# Substitutions in a nanobody against a DUF1653 protein

The target is a DUF1653 domain-containing protein from Candidatus Campbellbacteria.

Target sequence: MQKLEIVGKPISNIFIALSHLLVDNIHNTENPEDIFGAIILLHQQVKKDILLDGHYRHFKGGEYETVGLGFREKTQEWIVVYRSLYDSKDYPKGTLWGRLEDDFIGFHKSGVRRFVYIGK

Starting nanobody, numbered sequentially along the chain: QVQLVETGGGLVQAGGSLRLSCAASGNLFRLYRMGWYRQAPGKQRELVAAINTLGNTGYADSVQGRFTISRDNAKNAVYLQMNSLTPEDTAVYFCNARRSIFRPPSEPYDYWGQGTQVTVSS

Predicted starting complex, target first:
């Protein structure tokens, strides 16, 4: 029986777990800025891992491949751009989608990962 | 769990300046992308300026060159310096915080302040 899957490649999952441990211990450090710096660097590394490539399954079952990152300069927000690998009623295979990066690597409200890495 | 309080609004003559401040509660301010939004009567709320966790900034076209957003991570504060004000800048200005780094599922996407009124008279 497999436990809850995480969104990214194995190394990205480690970075996400480390970030949560660091946040949980922010009150135990004399230098919280070092902790925040580490979290920000781990987040930057997760972004790089998403960009390299990836085949993902959305929690509703659809499969996608990541294309890259977009950046909304005015709002200062990163967007993951990904391509559907299936035809749906309203959208053909290959349709490009965008989602805020933190939403892509995060959780649906039901507590499951929104996207799970399934290979190259 | 984040509370945002805006100050610094008021009445000012066209061509004048104001500085808005937003104080944020909590110990994770460093992980938030911050923004200022405004809403004039009968209009939709619109972005004015944003500043990310690395300090990079973005501006709406209508305020570019006149407004400056900044943050002070030690004070949990974000600021909006507004210069060369015109009557079209009259609006309620809202501070916004969004957890942009590893947001857990229990945390909402956005936090909003109550807003502060800015009125620019001719």
């Amino acid at each position: 029986m497999q436990k809850l899957e995480i969104v990214g490649k194995p190394i990205s999952n480690i970075f996400i777990a480390l970030s949560h441990l660091l946040v949980d211990n922010i009150h135990n450090t004399e230098n919280p800025e070092d902790i925040f710096g580490a979290i920000i660097l781990l987040h930057q590394q997760v972004k790089k891992d998403i960009l390299l490539d990836g085949h993902y399954r959305h929690f509703k079952g659809g499969e996608y491949e990541t294309v890259g990152l977009g950046f909304r300069e005015k709002t200062q927000e990163w967007i993951v751009v990904y391509r559907s690998l299936y035809d749906s009623k309203d959208y053909p295979k290959g349709t490009l989608w965008g989602r805020l990066e933190d939403d892509f690597i995060g959780f649906h409200k039901s507590g499951v990962r929104r996207f799970v890495y399934i290979g190259k | 769990q984040v509370q945002l309080v805006e100050t610094g609004g008021g009445l000012v003559q066209a061509g004048g300046s104001l500085r808005l401040s937003c104080a944020a509660s909590g110990n994770l301010f460093r992980l938030y992308r911050m923004g200022w939004y405004r809403q004039a009567p009968g209009k939709q709320r619109e972005l004015v300026a944003a500043i990310n966790t690395l300090g990079n900034t973005g501006y709406a076209d209508s305020v570019q060159g006149r407004f400056t957003i900044s943050r002070d991570n030690a004070k949990n504060a974000v600021y909006l310096q507004m210069n060369s004000l015109t009557p079209e800048d009259t609006a309620v200005y809202f501070c916004n915080a969004r957890r942009s780094i590893f947001r857990p599922p229990s945390e909402p996407y956005d936090y909003w302040g109550q807003g502060t009124q800015v009125t620019v008279s001719s």

All structures and binding effects described here are computed, not measured.

Mutant 1. Together, Arg33Tyr in CDR1 and Phe102Leu, Pro105Leu and Tyr109Asp in CDR3 are expected to weaken the complex greatly. In the starting binder, Arg33 hydrogen-bonds to the backbone of target Thr75, Phe102 lies against a helical patch including target Ile16, Ile39 and Val46, and Pro105 and Tyr109 meet target Phe107 and Asp103, respectively. The mutant cannot be placed reliably, so the cause is unresolved. The starting design remains the incumbent, the best so far.

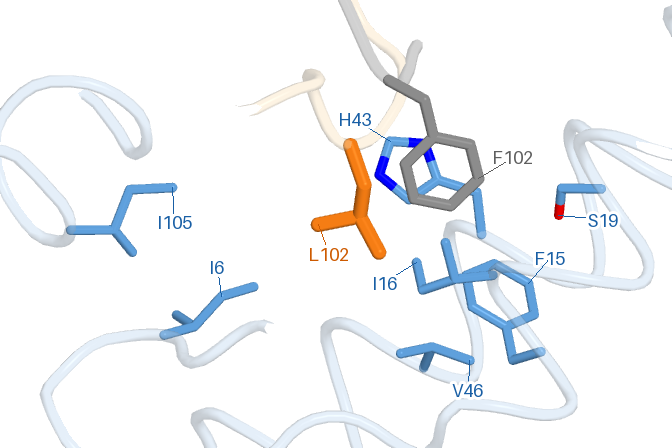
Phe102Leu near target Ile16, His43 and Val46, with the old side chain gray, the new one orange and target residues blue. Each close-up shows one of several predicted models, with close polar atoms joined by dashes; a bond that most other predictions lack is treated as absent in the text.

Mutant 2. With Thr53Asp in CDR2 and Phe102Leu, the nanobody is predicted to bind more weakly than the incumbent. Residue 53 only grazes the target before and after. Leu102 merely brushes target Ser19, Ile39 and His43, where phenylalanine fits closely, suggesting that leucine fills the patch poorly in this pose.

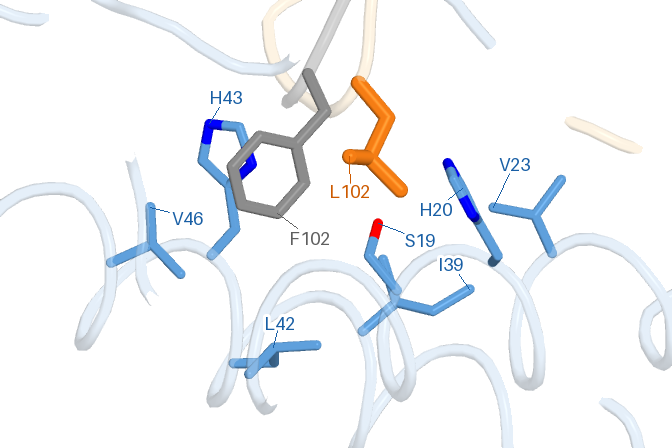
Phe102Leu beside target Ser19, Ile39, Leu42 and His43.

Mutant 3. Carrying Arg99Gly and Phe102Val in CDR3, the binder improves in predicted binding. Position 99 gives up only marginal contacts, and Val102 keeps a smaller footprint, on target Ile16 and Val46. The binder shifts, bringing its Asn27 to target Val23 and Asp24 and its Leu31 to target Ile40. A less bulky, more flexible CDR3 may let CDR1 settle better. Both substitutions are kept.

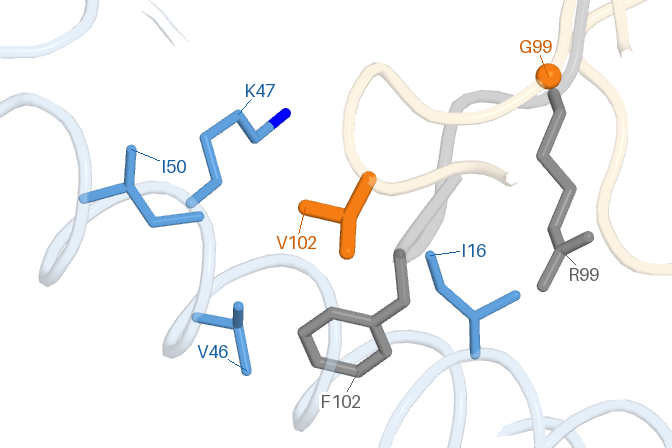
Phe102Val and Arg99Gly with target Ile16 and Val46, the old binder superposed on the new pose.

Mutant 4. Gly58Asn in CDR2 and Val102Leu are expected to weaken the complex substantially. Both gain contacts: Asn58 engages target Lys74 and the Glu73 backbone, and Leu102 adds target His43. However, binder Thr57 and Tyr59 lose their backbone hydrogen bonds to target Gln76 and Lys74. A side chain at 58 may pry this stretch away from the target loop.

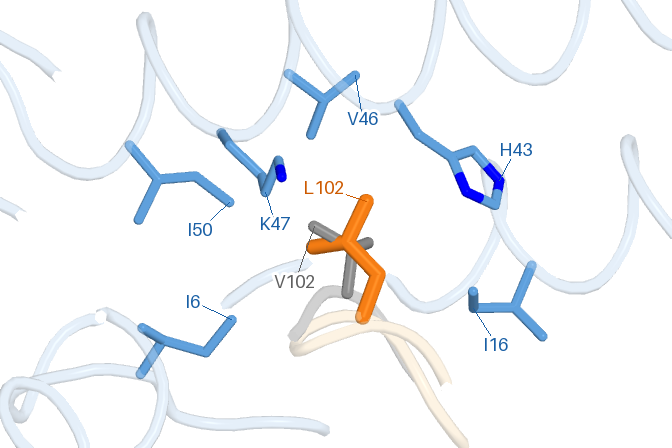
Val102Leu among target Ile16, His43 and Val46.

Mutant 5. With Arg30Val in CDR1 and Thr53Asp, modelled binding is stronger than the incumbent's. Val30 gives up arginine's salt bridge to target Glu33 but keeps target Phe36 and adds Ile40, a nonpolar surface suited to valine. Asp53 trades contact with target Ile40 for a hydrogen bond to target Trp78. Either exchange could supply the gain, and both are carried forward.

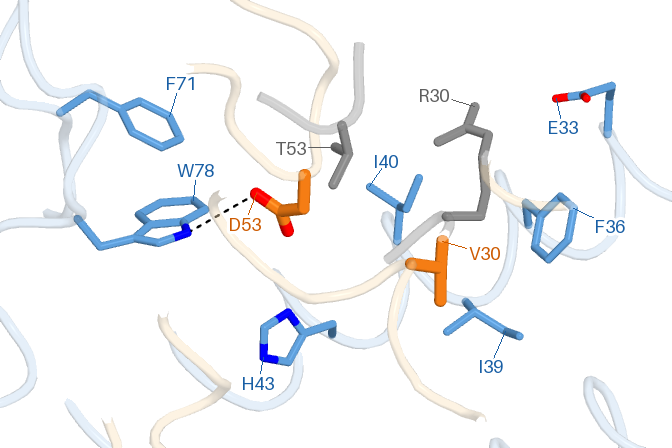
Arg30Val and Thr53Asp with target Glu33, Phe36, Ile40 and Trp78.

Mutant 6. Carrying Asn52Trp and Gly58Asn in CDR2, the binder is severely impaired in predicted binding. Asn52 fits against target Phe71 and hydrogen-bonds to target Gln76, whereas tryptophan, in a shifted pose, meets target Glu77 and Asp102. Asn58 reaches target Thr75, but binder Arg33 and Leu47 lose their hold on that loop. Added bulk at either position may displace it.

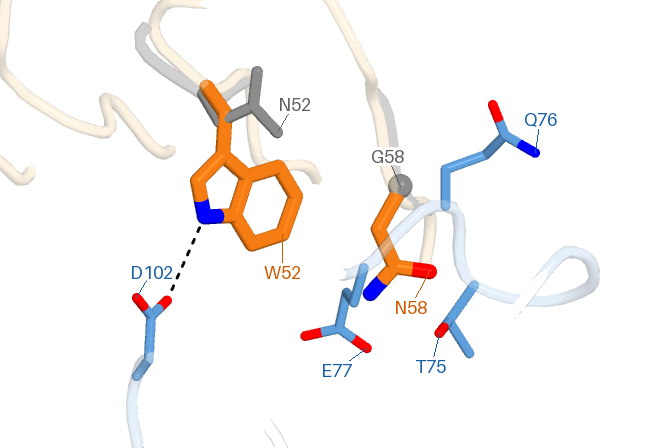
Asn52Trp and Gly58Asn with target Thr75, Gln76, Glu77 and Asp102, the old binder superposed on the new pose.

Mutant 7. Leu54Phe and Asn56His in CDR2, with Val102Leu and Tyr109Ala in CDR3, are expected to strengthen the complex. Phe54 retains target Gln44 and Phe71 and adds Ile40, Leu41 and Trp78, plausibly because a ring covers more of this largely hydrophobic surface. Leu102 extends from target Ile16 to Leu4 and Phe15. His56 stays peripheral, and Ala109 largely withdraws from target Asp102. Leu102 also appears in earlier, rejected mutants, so its effect may depend on context or be outweighed by its companions. All four substitutions enter the incumbent.

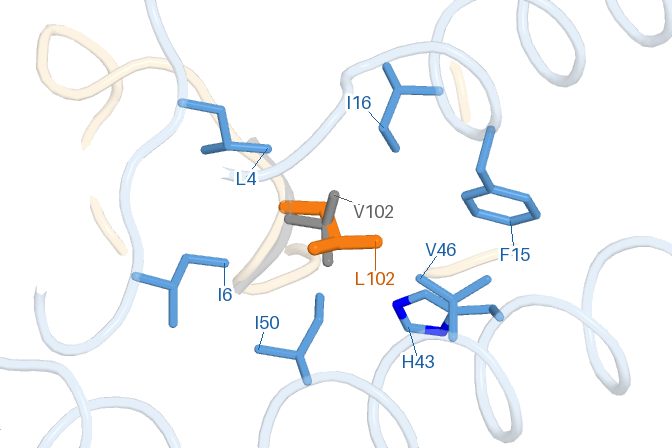
Val102Leu with target Leu4, Phe15 and Ile16.

Mutant 8. With Leu28Arg in CDR1 and Phe54Asp, the nanobody is predicted to bind far more weakly. Arg28 gains a salt bridge to target Asp24 but loses leucine's contacts with target Ile16 and Ser19. Asp54 abandons the ring's whole patch except for a glancing contact with target Ile40. Charge seems a poor replacement for hydrophobic packing at one or both sites.

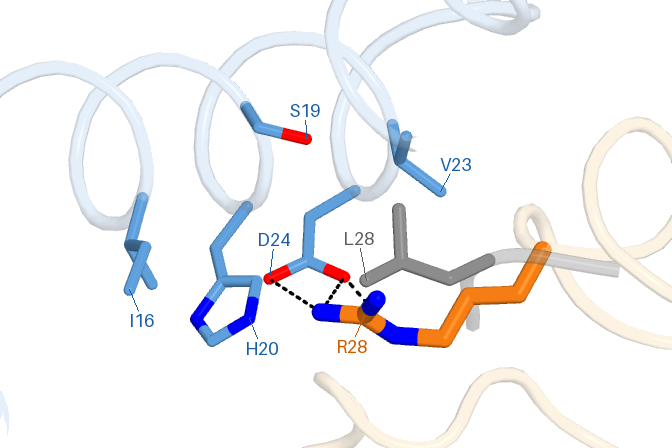
Leu28Arg beside target Ile16, His20, Val23 and Asp24.

Mutant 9. Carrying Thr57Ala in CDR2 and Arg98Asp in CDR3, the binder is greatly impaired in computed binding. Thr57 has little contact to lose, whereas Arg98 forms salt bridges with target Glu77 and Asp102. No dependable pose emerges, but repulsion between aspartate and these carboxylates is a reasonable explanation.

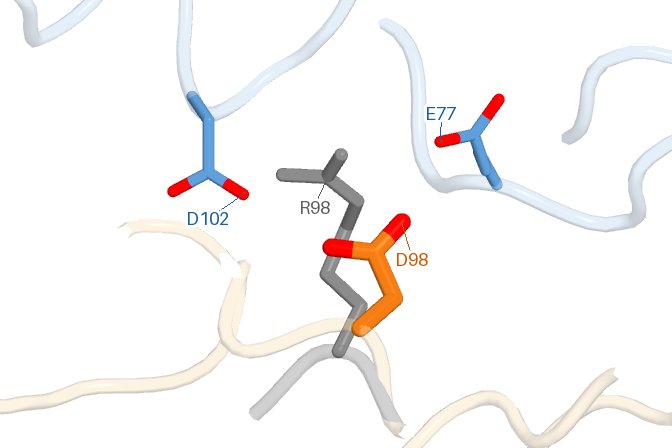
Arg98Asp with target Glu77 and Asp102, the mutant superposed on the earlier design's pose.

Mutant 10. Arg98Lys and Ser106Asn in CDR3 are expected to leave the strength of the complex about unchanged. Lysine preserves the salt bridges to target Glu77 and Asp102, and neither residue at 106 makes lasting contact. Positive charge at 98 therefore seems to matter more than arginine's shape. The incumbent is retained.

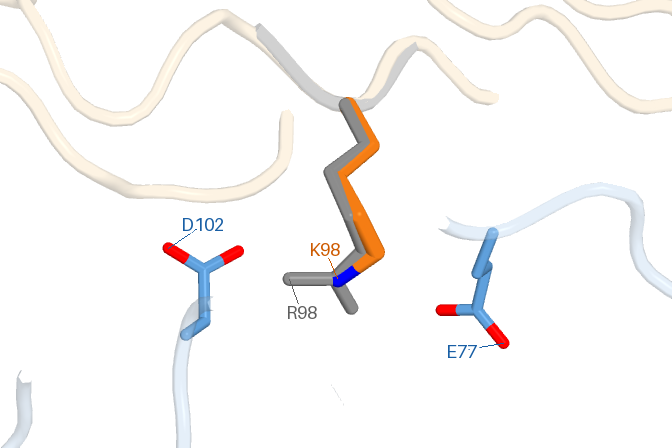
Arg98Lys beside target Glu77 and Asp102.

Mutant 11. With Gly58Val in CDR2 and Ser100Gly in CDR3, modelled binding is much weaker than the incumbent's. Val58 presses on target Lys74, Thr75 and Gln76, while binder Leu47 loses target Lys74 and binder Ala50 loses target Thr75, again suggesting a wedge. Gly100 also forfeits serine's hydrogen bond to target His43, so both substitutions may contribute.

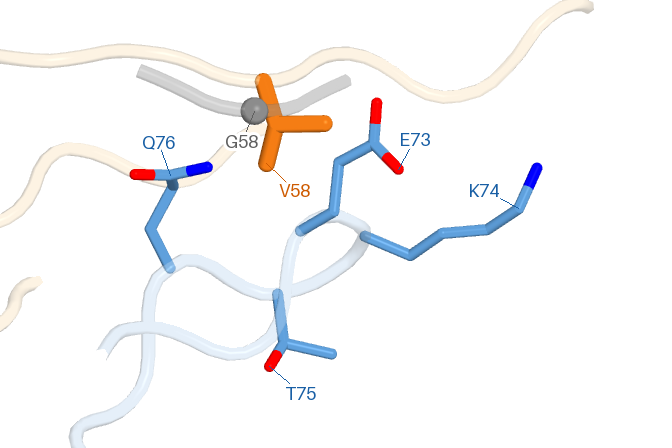
Gly58Val alongside target Glu73, Lys74, Thr75 and Gln76.

Mutant 12. Carrying Leu28Met, Gly58Leu, Arg98His and Ile101Ser across the three CDRs, the binder is sharply impaired in predicted binding. Its placement is uncertain, leaving only the incumbent's contacts as a guide. There, Leu28 lies along the target helix from Ile16 to Val23, and Ile101 rests on target Ile6, Lys47, Glu101 and Ile105, a surface that serine probably cannot cover. Mostly neutral histidine could also weaken the salt bridges from position 98, and Leu58 could crowd the target loop.

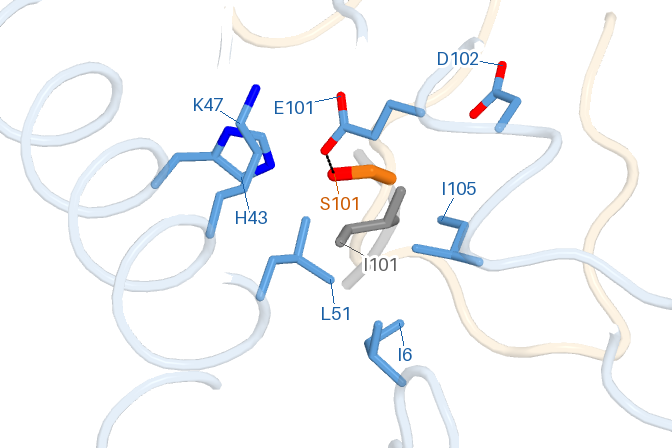
Ile101Ser among target Ile6, Lys47, Glu101 and Ile105.

Mutant 13. Leu31His, Asn52Arg, Ser100Gln and Ser106His, also spread across the CDRs, are expected to weaken the complex greatly. They replace a leucine seated on target Phe15, Ile39 and His43 with a polar ring, and lengthen the compact hydrogen-bonding partners of target Gln76 and His43. Ser106 has no persistent contact to lose. Without a trustworthy pose, these possible causes cannot be separated.

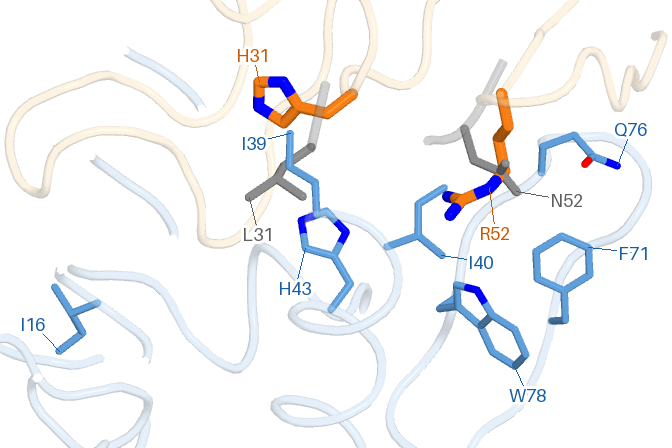
Leu31His and Asn52Arg with target Ile39, His43, Phe71 and Gln76.

Mutant 14. With Ile51Leu and Gly58Leu in CDR2 and Ser100Gly and Arg103His in CDR3, the nanobody is predicted to bind far more weakly. Ile51 hardly meets the target, but Ser100 hydrogen-bonds to target His43 and Arg103 pairs with target Asp102. Losing these polar contacts while adding bulk at 58 could explain the result, although no reliable structure confirms it.

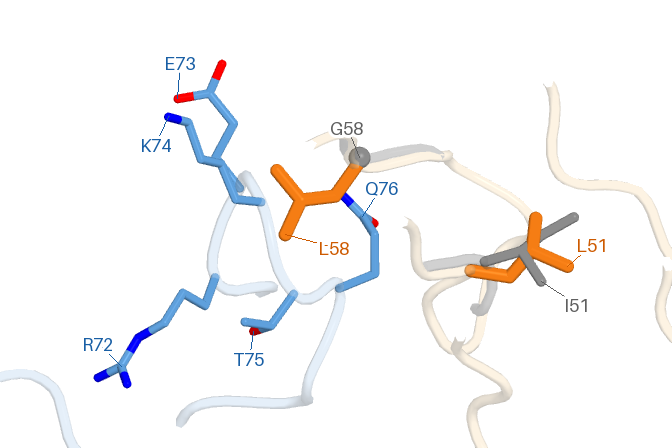
Gly58Leu and Ile51Leu near target Arg72 through Gln76, the mutant superposed on the earlier design's pose.

Mutant 15. Carrying Leu28Ile and Val30Leu in CDR1, Phe54His in CDR2 and Pro104Glu in CDR3, the binder is heavily impaired in computed binding. Ile28 keeps only target Val23 from leucine's footprint. His54 hydrogen-bonds to target Gln44 but loses target Leu41 and Phe71. Leu30 spreads onto target Ile26 and Ile39, while neighboring Leu31 loses target Phe15 and Ile39. Glu104, replacing a proline without stable contacts, only skims target His20. The lost hydrophobic packing appears to outweigh the gains.

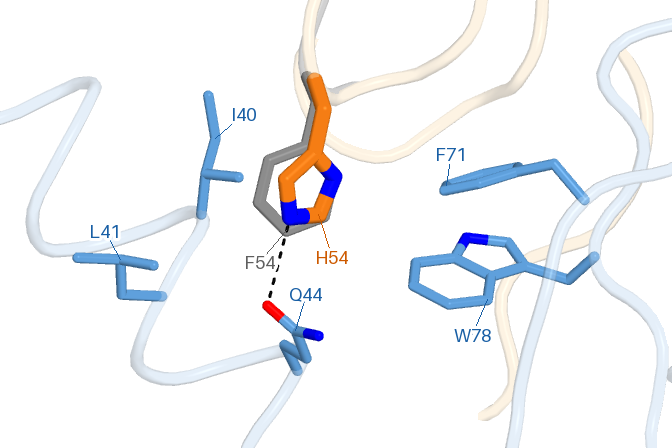
Phe54His among target Ile40, Leu41, Gln44, Phe71 and Trp78.

The best design overall is mutant 7, which has a confidently modelled interface and is predicted to bind far better than the starting nanobody. It carries Arg30Val, Thr53Asp, Leu54Phe, Asn56His, Arg99Gly, Phe102Leu and Tyr109Ala.

Final sequence: QVQLVETGGGLVQAGGSLRLSCAASGNLFVLYRMGWYRQAPGKQRELVAAINDFGHTGYADSVQGRFTISRDNAKNAVYLQMNSLTPEDTAVYFCNARGSILRPPSEPADYWGQGTQVTVSS

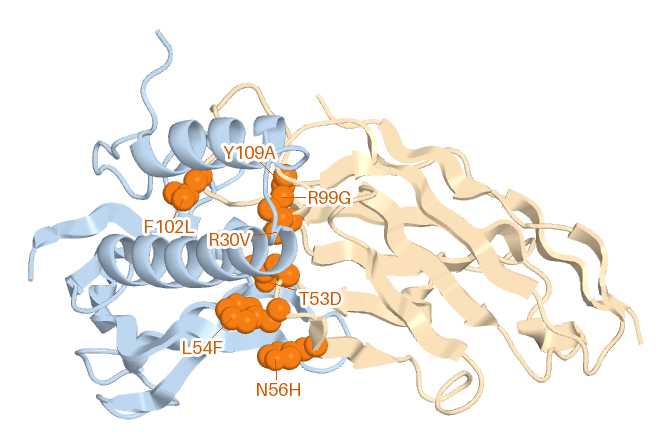
The final complex, with the target pale blue, the binder pale orange and side chains that differ from the start as orange spheres.

Because no substitution is tested alone, preferences at single positions are inferences. Against the target's helices, the predictions favor hydrophobic binder residues: Leu28, Val30 and Leu31 in CDR1, an aromatic Phe54, and Ile101 and Leu102 in CDR3, although the preferred size at 102 seems to depend on context. They also favor positive charge facing the target's acids, with arginine or lysine at 98 for Glu77 and Asp102, and arginine at 103 for Asp102. Compact polar Asn52 and Ser100 suit target Gln76 and His43.

At the target's Lys74 and Thr75 loop, the predictions favor keeping binder Arg33, Ala50 and framework Leu47 and Asp61 in contact, with glycine at 58, since every mutant with a side chain there fares far worse. They disfavor bulk at 52 or 58, negative charge at 98, and polar replacements at 28, 31, 54 or 101, even where these offer a new hydrogen bond or salt bridge.